User: How can a small helical protein grip a surface that mixes greasy side chains with polar groups, which are costly to bury without a partner? My target is a BTB domain-containing protein from Glomeraceae, possibly just one domain of it, and my binder is a 79-residue minibinder.

Target: MFTQFFSKLSQNYIEILNDDEYYDVTIEVGEDPNVKIFRAHMIILCHRSPFLRRTLTSNKRNDNNALAHIELPNISSETFQIILRYLYGGIFSSDEQDTLDIFKF

Starting binder: SEEEVREARELLAVLKIIEKEVKEGVKRAEKAMRALMKNNGPSNSKTIVAIILYDAFKNDLKEVQEAIKEVEEYLEENQ

Co-folded model of the target and the binder:
């Protein structure tokens, strides 16, 4: 509901997620043979998550010429795609939450 | 104006619905984060993603609560 009310504002950020220009983070999700690489933007991730802010700024400090990289081998790409869209201002219904790997513990 | 007050009441109703949903998200993410931390440790991918989601829900809850406060103050001043 909150994201629906602000859906016009969030459209620009979702369009940025789909745009392959200016990405500065890669995220490798899953394990062979189902690995998927996501491209993302540090400024968005760090704004949305203090944890990612600490993680990404620490790693990038050691190599100014390399893209920041995160590996998440024990999570499905479907789960991560939903979460990534939410970070960028997408919709996140309770039905979508029920499908996530992290809530099956 | 009367139109502005009506629109503010409608916005408040929507914000209250959003607040309830985000509060449930925070509770769910916190529970997952605590269980995953205990059972799988802080470096496990699922633990990390649960922390990220918890962060996002907490930030959204703060923003929706601030918006509710602003709308409520407007309505108190313009009843």

Advisor: It needs nonpolar side chains that fit and polar ones that find partners. All structures and binding outcomes here are computed from models, not measured. Mutations are always in the binder, and the residues they contact are the target's. Each trial is compared with the parent, the best design so far.

User: The first trial is I48Y with F57E, both in helix 2. Ile48 packs against Phe51 and Leu72, and Phe57 against Tyr86 and Phe92.

Advisor: This is a far poorer predicted binder, with no reliable placement on the target. A bulkier ring or a charge among aromatics could be responsible. The parent stays.

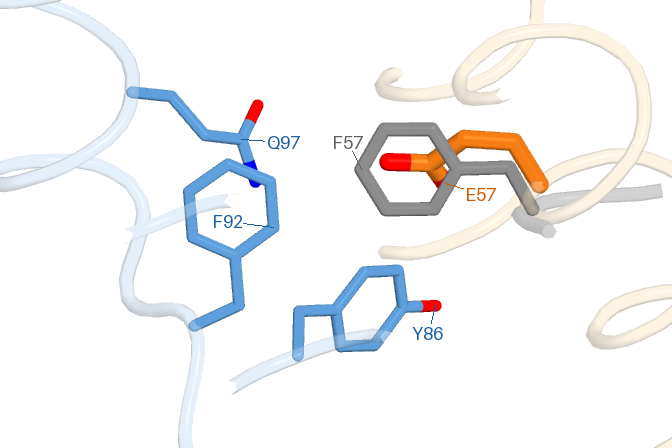
F57E laid onto the parent's pose near target Tyr86 and Phe92, with the old side chain gray, the new orange and target residues blue. Throughout, dashed lines are the polar contacts of just the one model drawn; the text counts only contacts that most of the models share.

User: What about F57L with N59H? Asn59 hydrogen-bonds to the backbone of Arg48.

Advisor: The pair is predicted to improve binding and becomes the parent. Leu57 keeps the Tyr86 contact without Phe92, and His59 hydrogen-bonds to Arg48. Both plausibly suit their neighbors, though their contributions can't be separated.

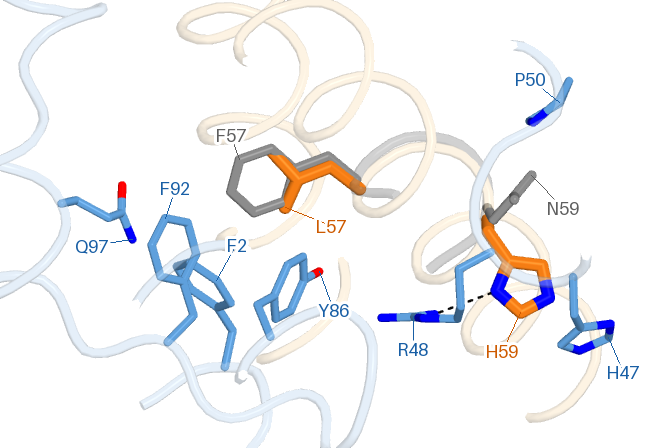
F57L and N59H with target Arg48, Tyr86 and Phe92.

User: In helix 1, Ala32 touches Phe103 and Phe105. What does A32L do?

Advisor: It is computed to be favorable and is carried forward. Leu32 rests on Phe105, and the pose shifts: binder Lys46 and Val49 also reach that ring, while binder Ile18 meets Phe92. Better enclosure of Phe105 may explain the gain.

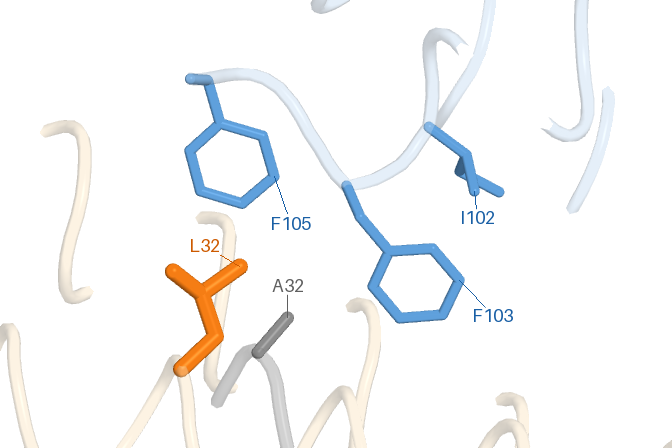
A32L with target Ile102, Phe103 and Phe105.

User: Next come L32K, K46Q and L53A. Leu32 and Lys46 touch Phe105, while Leu53 sits among Ile83, Tyr86, Ile102 and Phe103.

Advisor: This variant is predicted to bind worse. Lys32 and Gln46 hydrogen-bond to the backbones of Phe105 and Asn74, respectively, but Ala53 only grazes Ile102. The new bonds may not repay the lost nonpolar packing.

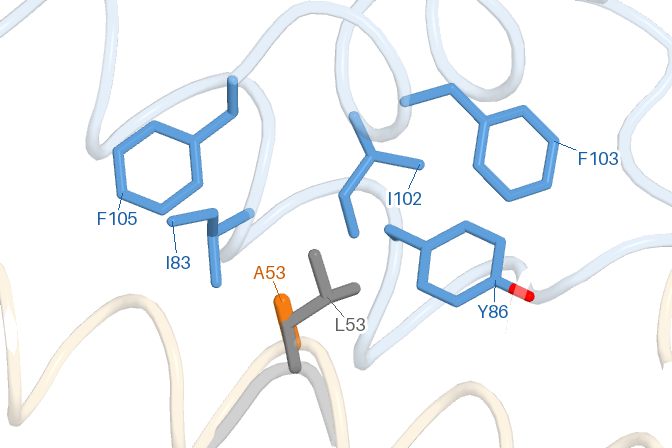
L53A with target Ile83, Tyr86, Ile102 and Phe103.

User: And L11F with V49L? Leu11 contacts Phe2 and Phe6; Val49 contacts Ile75, Ile83 and Phe105.

Advisor: Predicted binding is about the same, so the parent stands. Phe11 touches only Phe6, and Leu49 trades Ile83 for Phe80, apparently an even exchange.

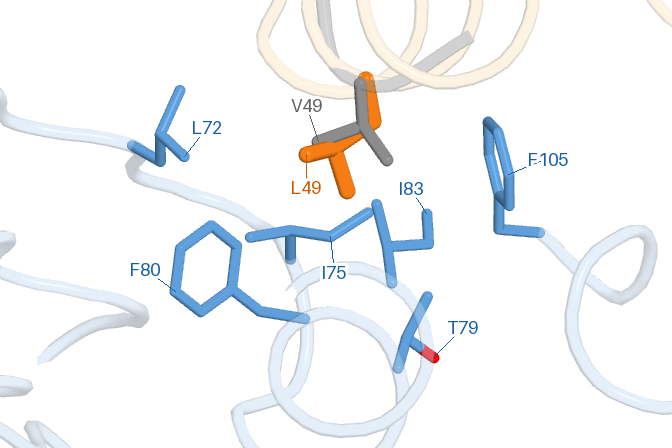
V49L with target Ile75, Phe80, Ile83 and Phe105.

User: What if K46Q comes alone, replacing the lysine beside Phe105?

Advisor: It is computed to be neutral and isn't kept. Gln46 leans on Ile75 instead. The charge seems dispensable, which points to L32K or L53A for the earlier loss.

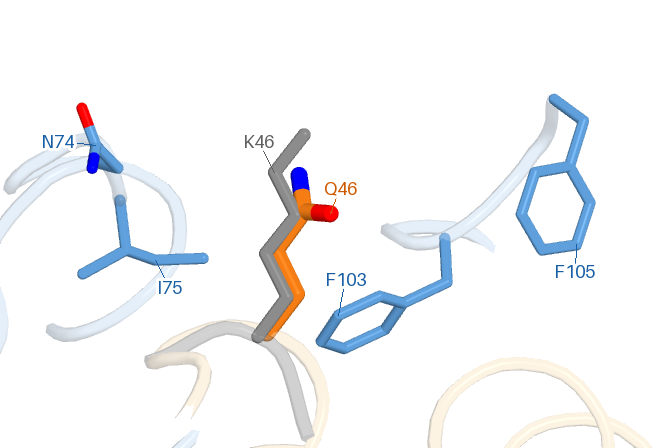
K46Q with target Ile75 and Phe105.

User: Consider K46L, V49W and L57W. Lys46 and Val49 share Phe105, and Leu57 now touches Tyr86 and Phe103.

Advisor: Together they are predicted to impair binding severely, and no dependable pose emerges. Two tryptophans may be more than the site can hold.

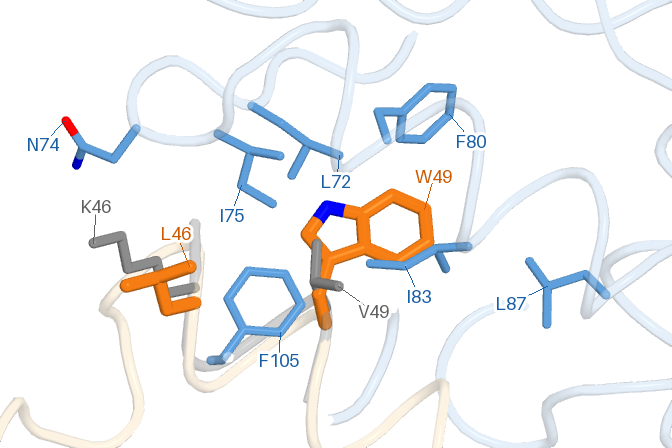
V49W and K46L with target Ile75, Ile83 and Phe105.

User: How about E10V with H59K? Glu10 just brushes Phe2, while His59 lies against His47 and hydrogen-bonds to Arg48.

Advisor: The result is a much poorer predicted binder. Val10 makes no lasting contact, and Lys59 bonds to the backbone of His47 instead of to Arg48. A positive charge near that arginine may be unwelcome, although neither mutation is isolated.

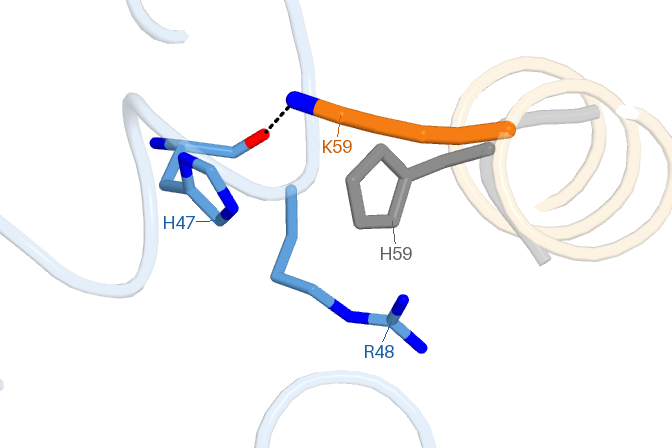
H59K with target His47 and Arg48.

User: Ala50 also touches Phe105. What happens with A50K?

Advisor: It is computed to be unfavorable. Lys50 contacts Phe105 and hydrogen-bonds to its backbone, but binder Leu32 and Lys46 lose that residue. The long side chain probably displaces useful packing.

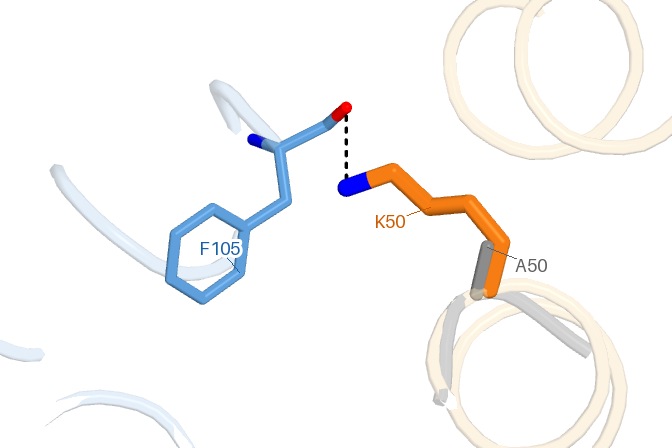
A50K with target Phe105.

User: Now take R28V, K46R and L53F. Arg28 rests on Phe103, Lys46 on Phe105, and Leu53 in its cluster around Ile83 and Tyr86.

Advisor: The combination is predicted to bind worse. Val28 and Arg46 keep those partners, while Phe53 exchanges Ile102 for Thr99, and binder Leu57 loses Phe103. The rigid ring may fit less well, but the cause is uncertain.

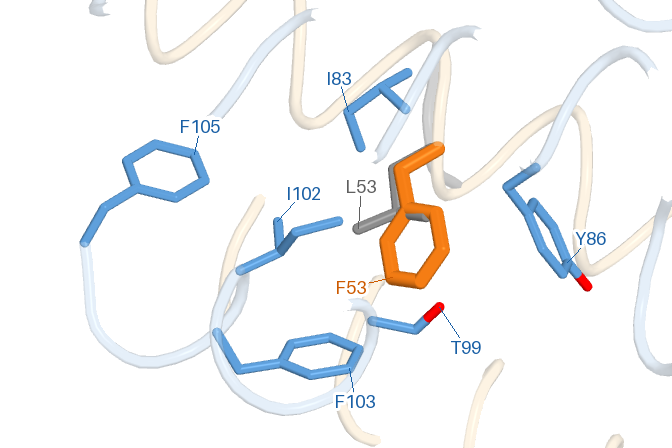
L53F with target Ile83, Tyr86, Thr99 and Phe103.

User: Suppose L53F joins I48Y and H59E, altering that cluster and the contacts with Phe51, Leu72, His47 and Arg48?

Advisor: That is computed to be highly unfavorable, with no trustworthy pose. Both variants containing Tyr48 behave this way, casting suspicion on it without proof.

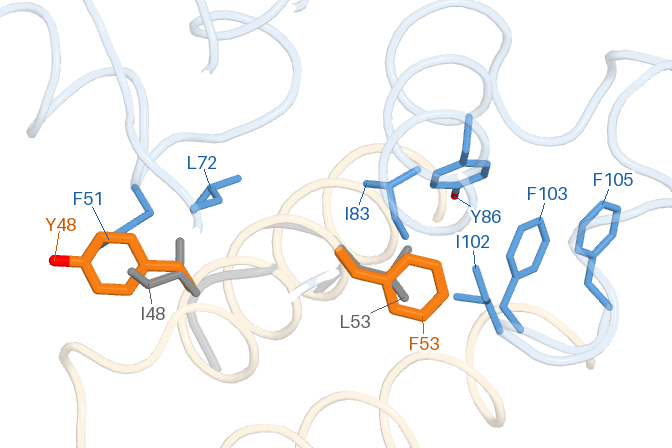
L53F and I48Y with target Phe51, Leu72, Ile83 and Tyr86.

User: What of I18L, R28L and D60I? Ile18 touches Ile91 and Phe92, and Arg28 touches Phe103. Asp60 forms a salt bridge with Arg48, hydrogen-bonds to Tyr86 and contacts Ile91.

Advisor: They are predicted to impair binding greatly. Leu18 meets Phe6 and Phe92, and Leu28 retains Phe103. Ile60 lies against Gly90 and Ile91 but cannot make aspartate's polar bonds, a likely cost.

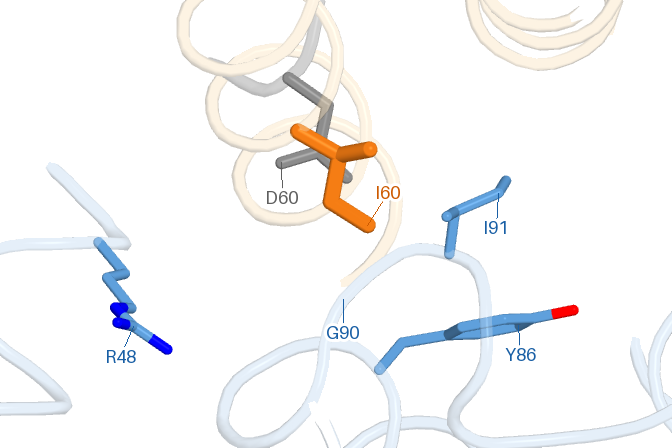
D60I with target Arg48, Tyr86, Gly90 and Ile91.

User: And V49L by itself, where valine touches Ile75, Ile83 and Phe105?

Advisor: Predicted binding hardly changes, and valine stays. Leucine again swaps Ile83 for Phe80, so either aliphatic side chain seems to fit.

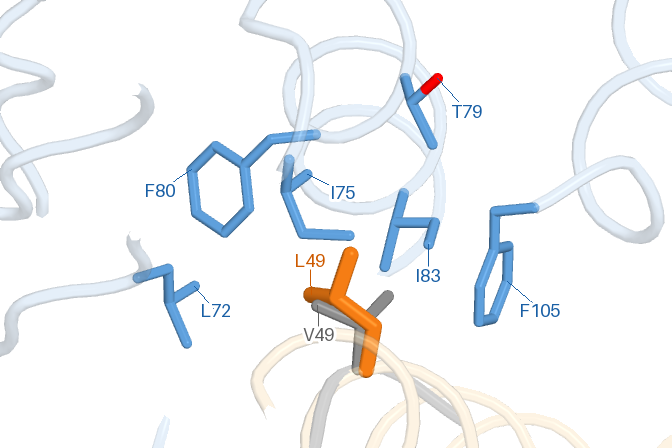
V49L with target Ile75, Phe80, Ile83 and Phe105.

User: Then there are L11F, I18K and Q79S. Leu11 contacts Phe2 and Phe6, Ile18 contacts Ile91 and Phe92, and Gln79, at the binder's end, has no stable partner.

Advisor: This is a better predicted binder and the new parent. Phe11 gathers Phe2, Phe6 and Phe92. Lys18 keeps isoleucine's partners and adds a hydrogen bond to the backbone of Ile91, while Ser79 stays free. Since L11F showed no gain alongside V49L, it may depend on Lys18, but no mutation can be credited alone.

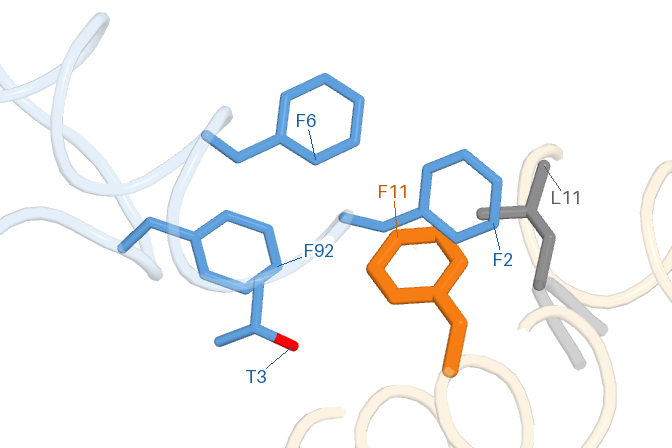
L11F with target Phe2, Phe6 and Phe92.

User: How do A50T and A56E fare? Ala50 touches Phe105, and Ala56 touches Tyr86.

Advisor: The pair is predicted to bind far worse. Thr50 loses Phe105, as does binder Val49. Glu56 contacts Tyr86 and Leu87 and forms a salt bridge with Arg48, but binder His59 loses its bond there. Burying a carboxylate may cost more than the bridge returns.

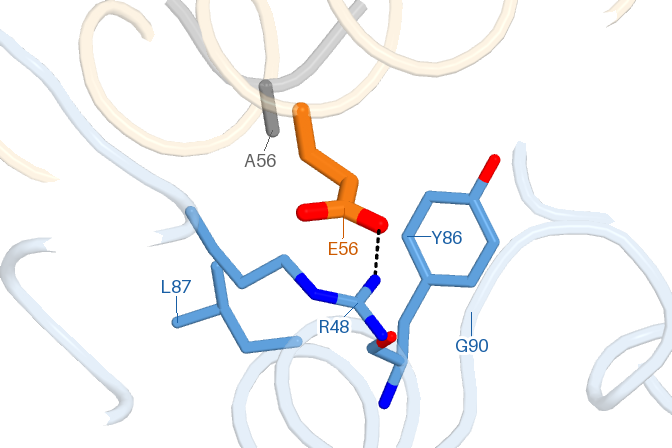
A56E with target Arg48, Tyr86 and Leu87.

User: What about E7D, A56M and D60Q? Glu7 touches Met1, Ala56 touches Tyr86, and Asp60 bonds to Arg48 and Tyr86.

Advisor: The set is computed to be unfavorable. Asp7 moves to Phe2, Met56 adds Leu87, and Gln60 bonds to the backbone of Gly90 instead. Losing aspartate's bonds again is a plausible cause, though methionine's bulk could also matter.

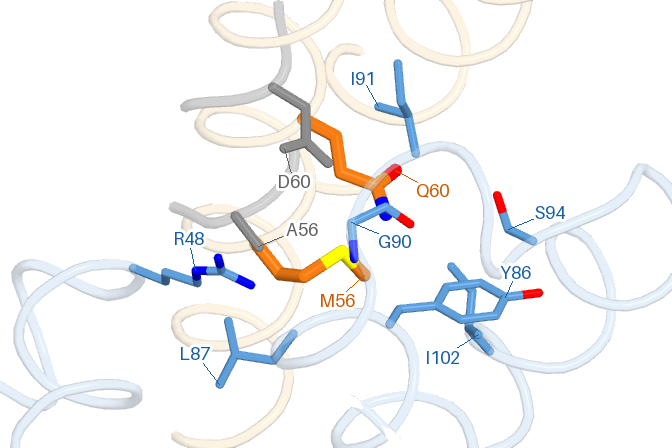
D60Q and A56M with target Arg48, Tyr86, Leu87 and Gly90.

User: And R28M, where arginine rests on Phe103?

Advisor: Predicted binding is essentially unchanged, so the parent remains. Met28 keeps Phe103, suggesting that this contact needs a hydrocarbon stretch more than a charge.

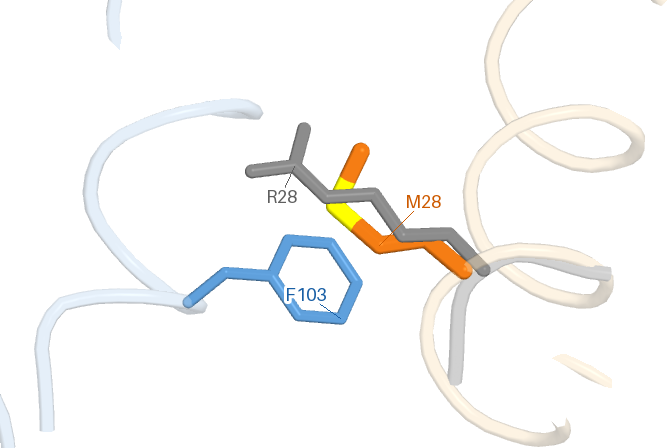
R28M with target Phe103.

User: Which design comes out best overall?

Advisor: The one carrying L11F, I18K, A32L, F57L, N59H and Q79S. It is a far better predicted binder than the start, with a confidently modeled interface.

Final binder: SEEEVREAREFLAVLKIKEKEVKEGVKRAEKLMRALMKNNGPSNSKTIVAIILYDALKHDLKEVQEAIKEVEEYLEENS

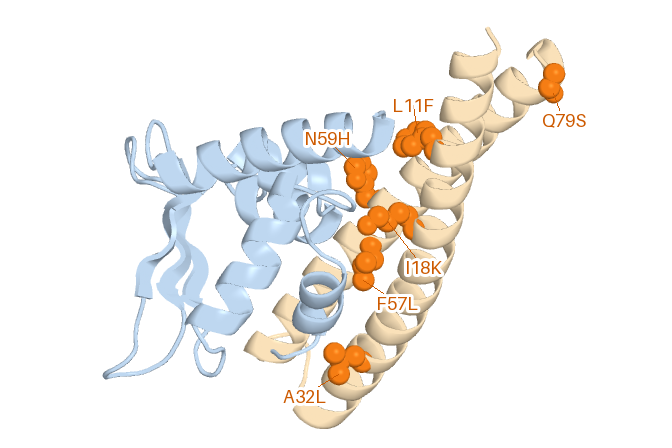
The final complex, with the target pale blue, the binder pale orange and side chains that differ from the start as orange spheres.

User: So what does this target want from a binder?

Advisor: The predictions favor moderately sized aliphatic side chains along binder helix 2: Ile48 against Phe51 and Leu72, valine or leucine at 49, Leu53 against Ile102 and Phe103, and Leu57 against Tyr86. Binder Ile51 and Ile52 add packing but are never varied. From helix 1, they favor Leu32 on Phe105, and Phe11 with Lys18 around Phe92. Binder positions 28 and 46 tolerate some neutral replacements.

The favored polar contacts are binder His59 and Asp60 with target Arg48, and Asp60 with target Tyr86. Binder Asp55, also never varied, bonds to Ser49 and the backbone of Phe51.

The predictions favor keeping alanine at binder positions 50 and 56, and disfavor large aromatics at 48, 49 and 53 or giving up Asp60. Apart from A50K, those warnings rest on combined mutations, so they are tentative.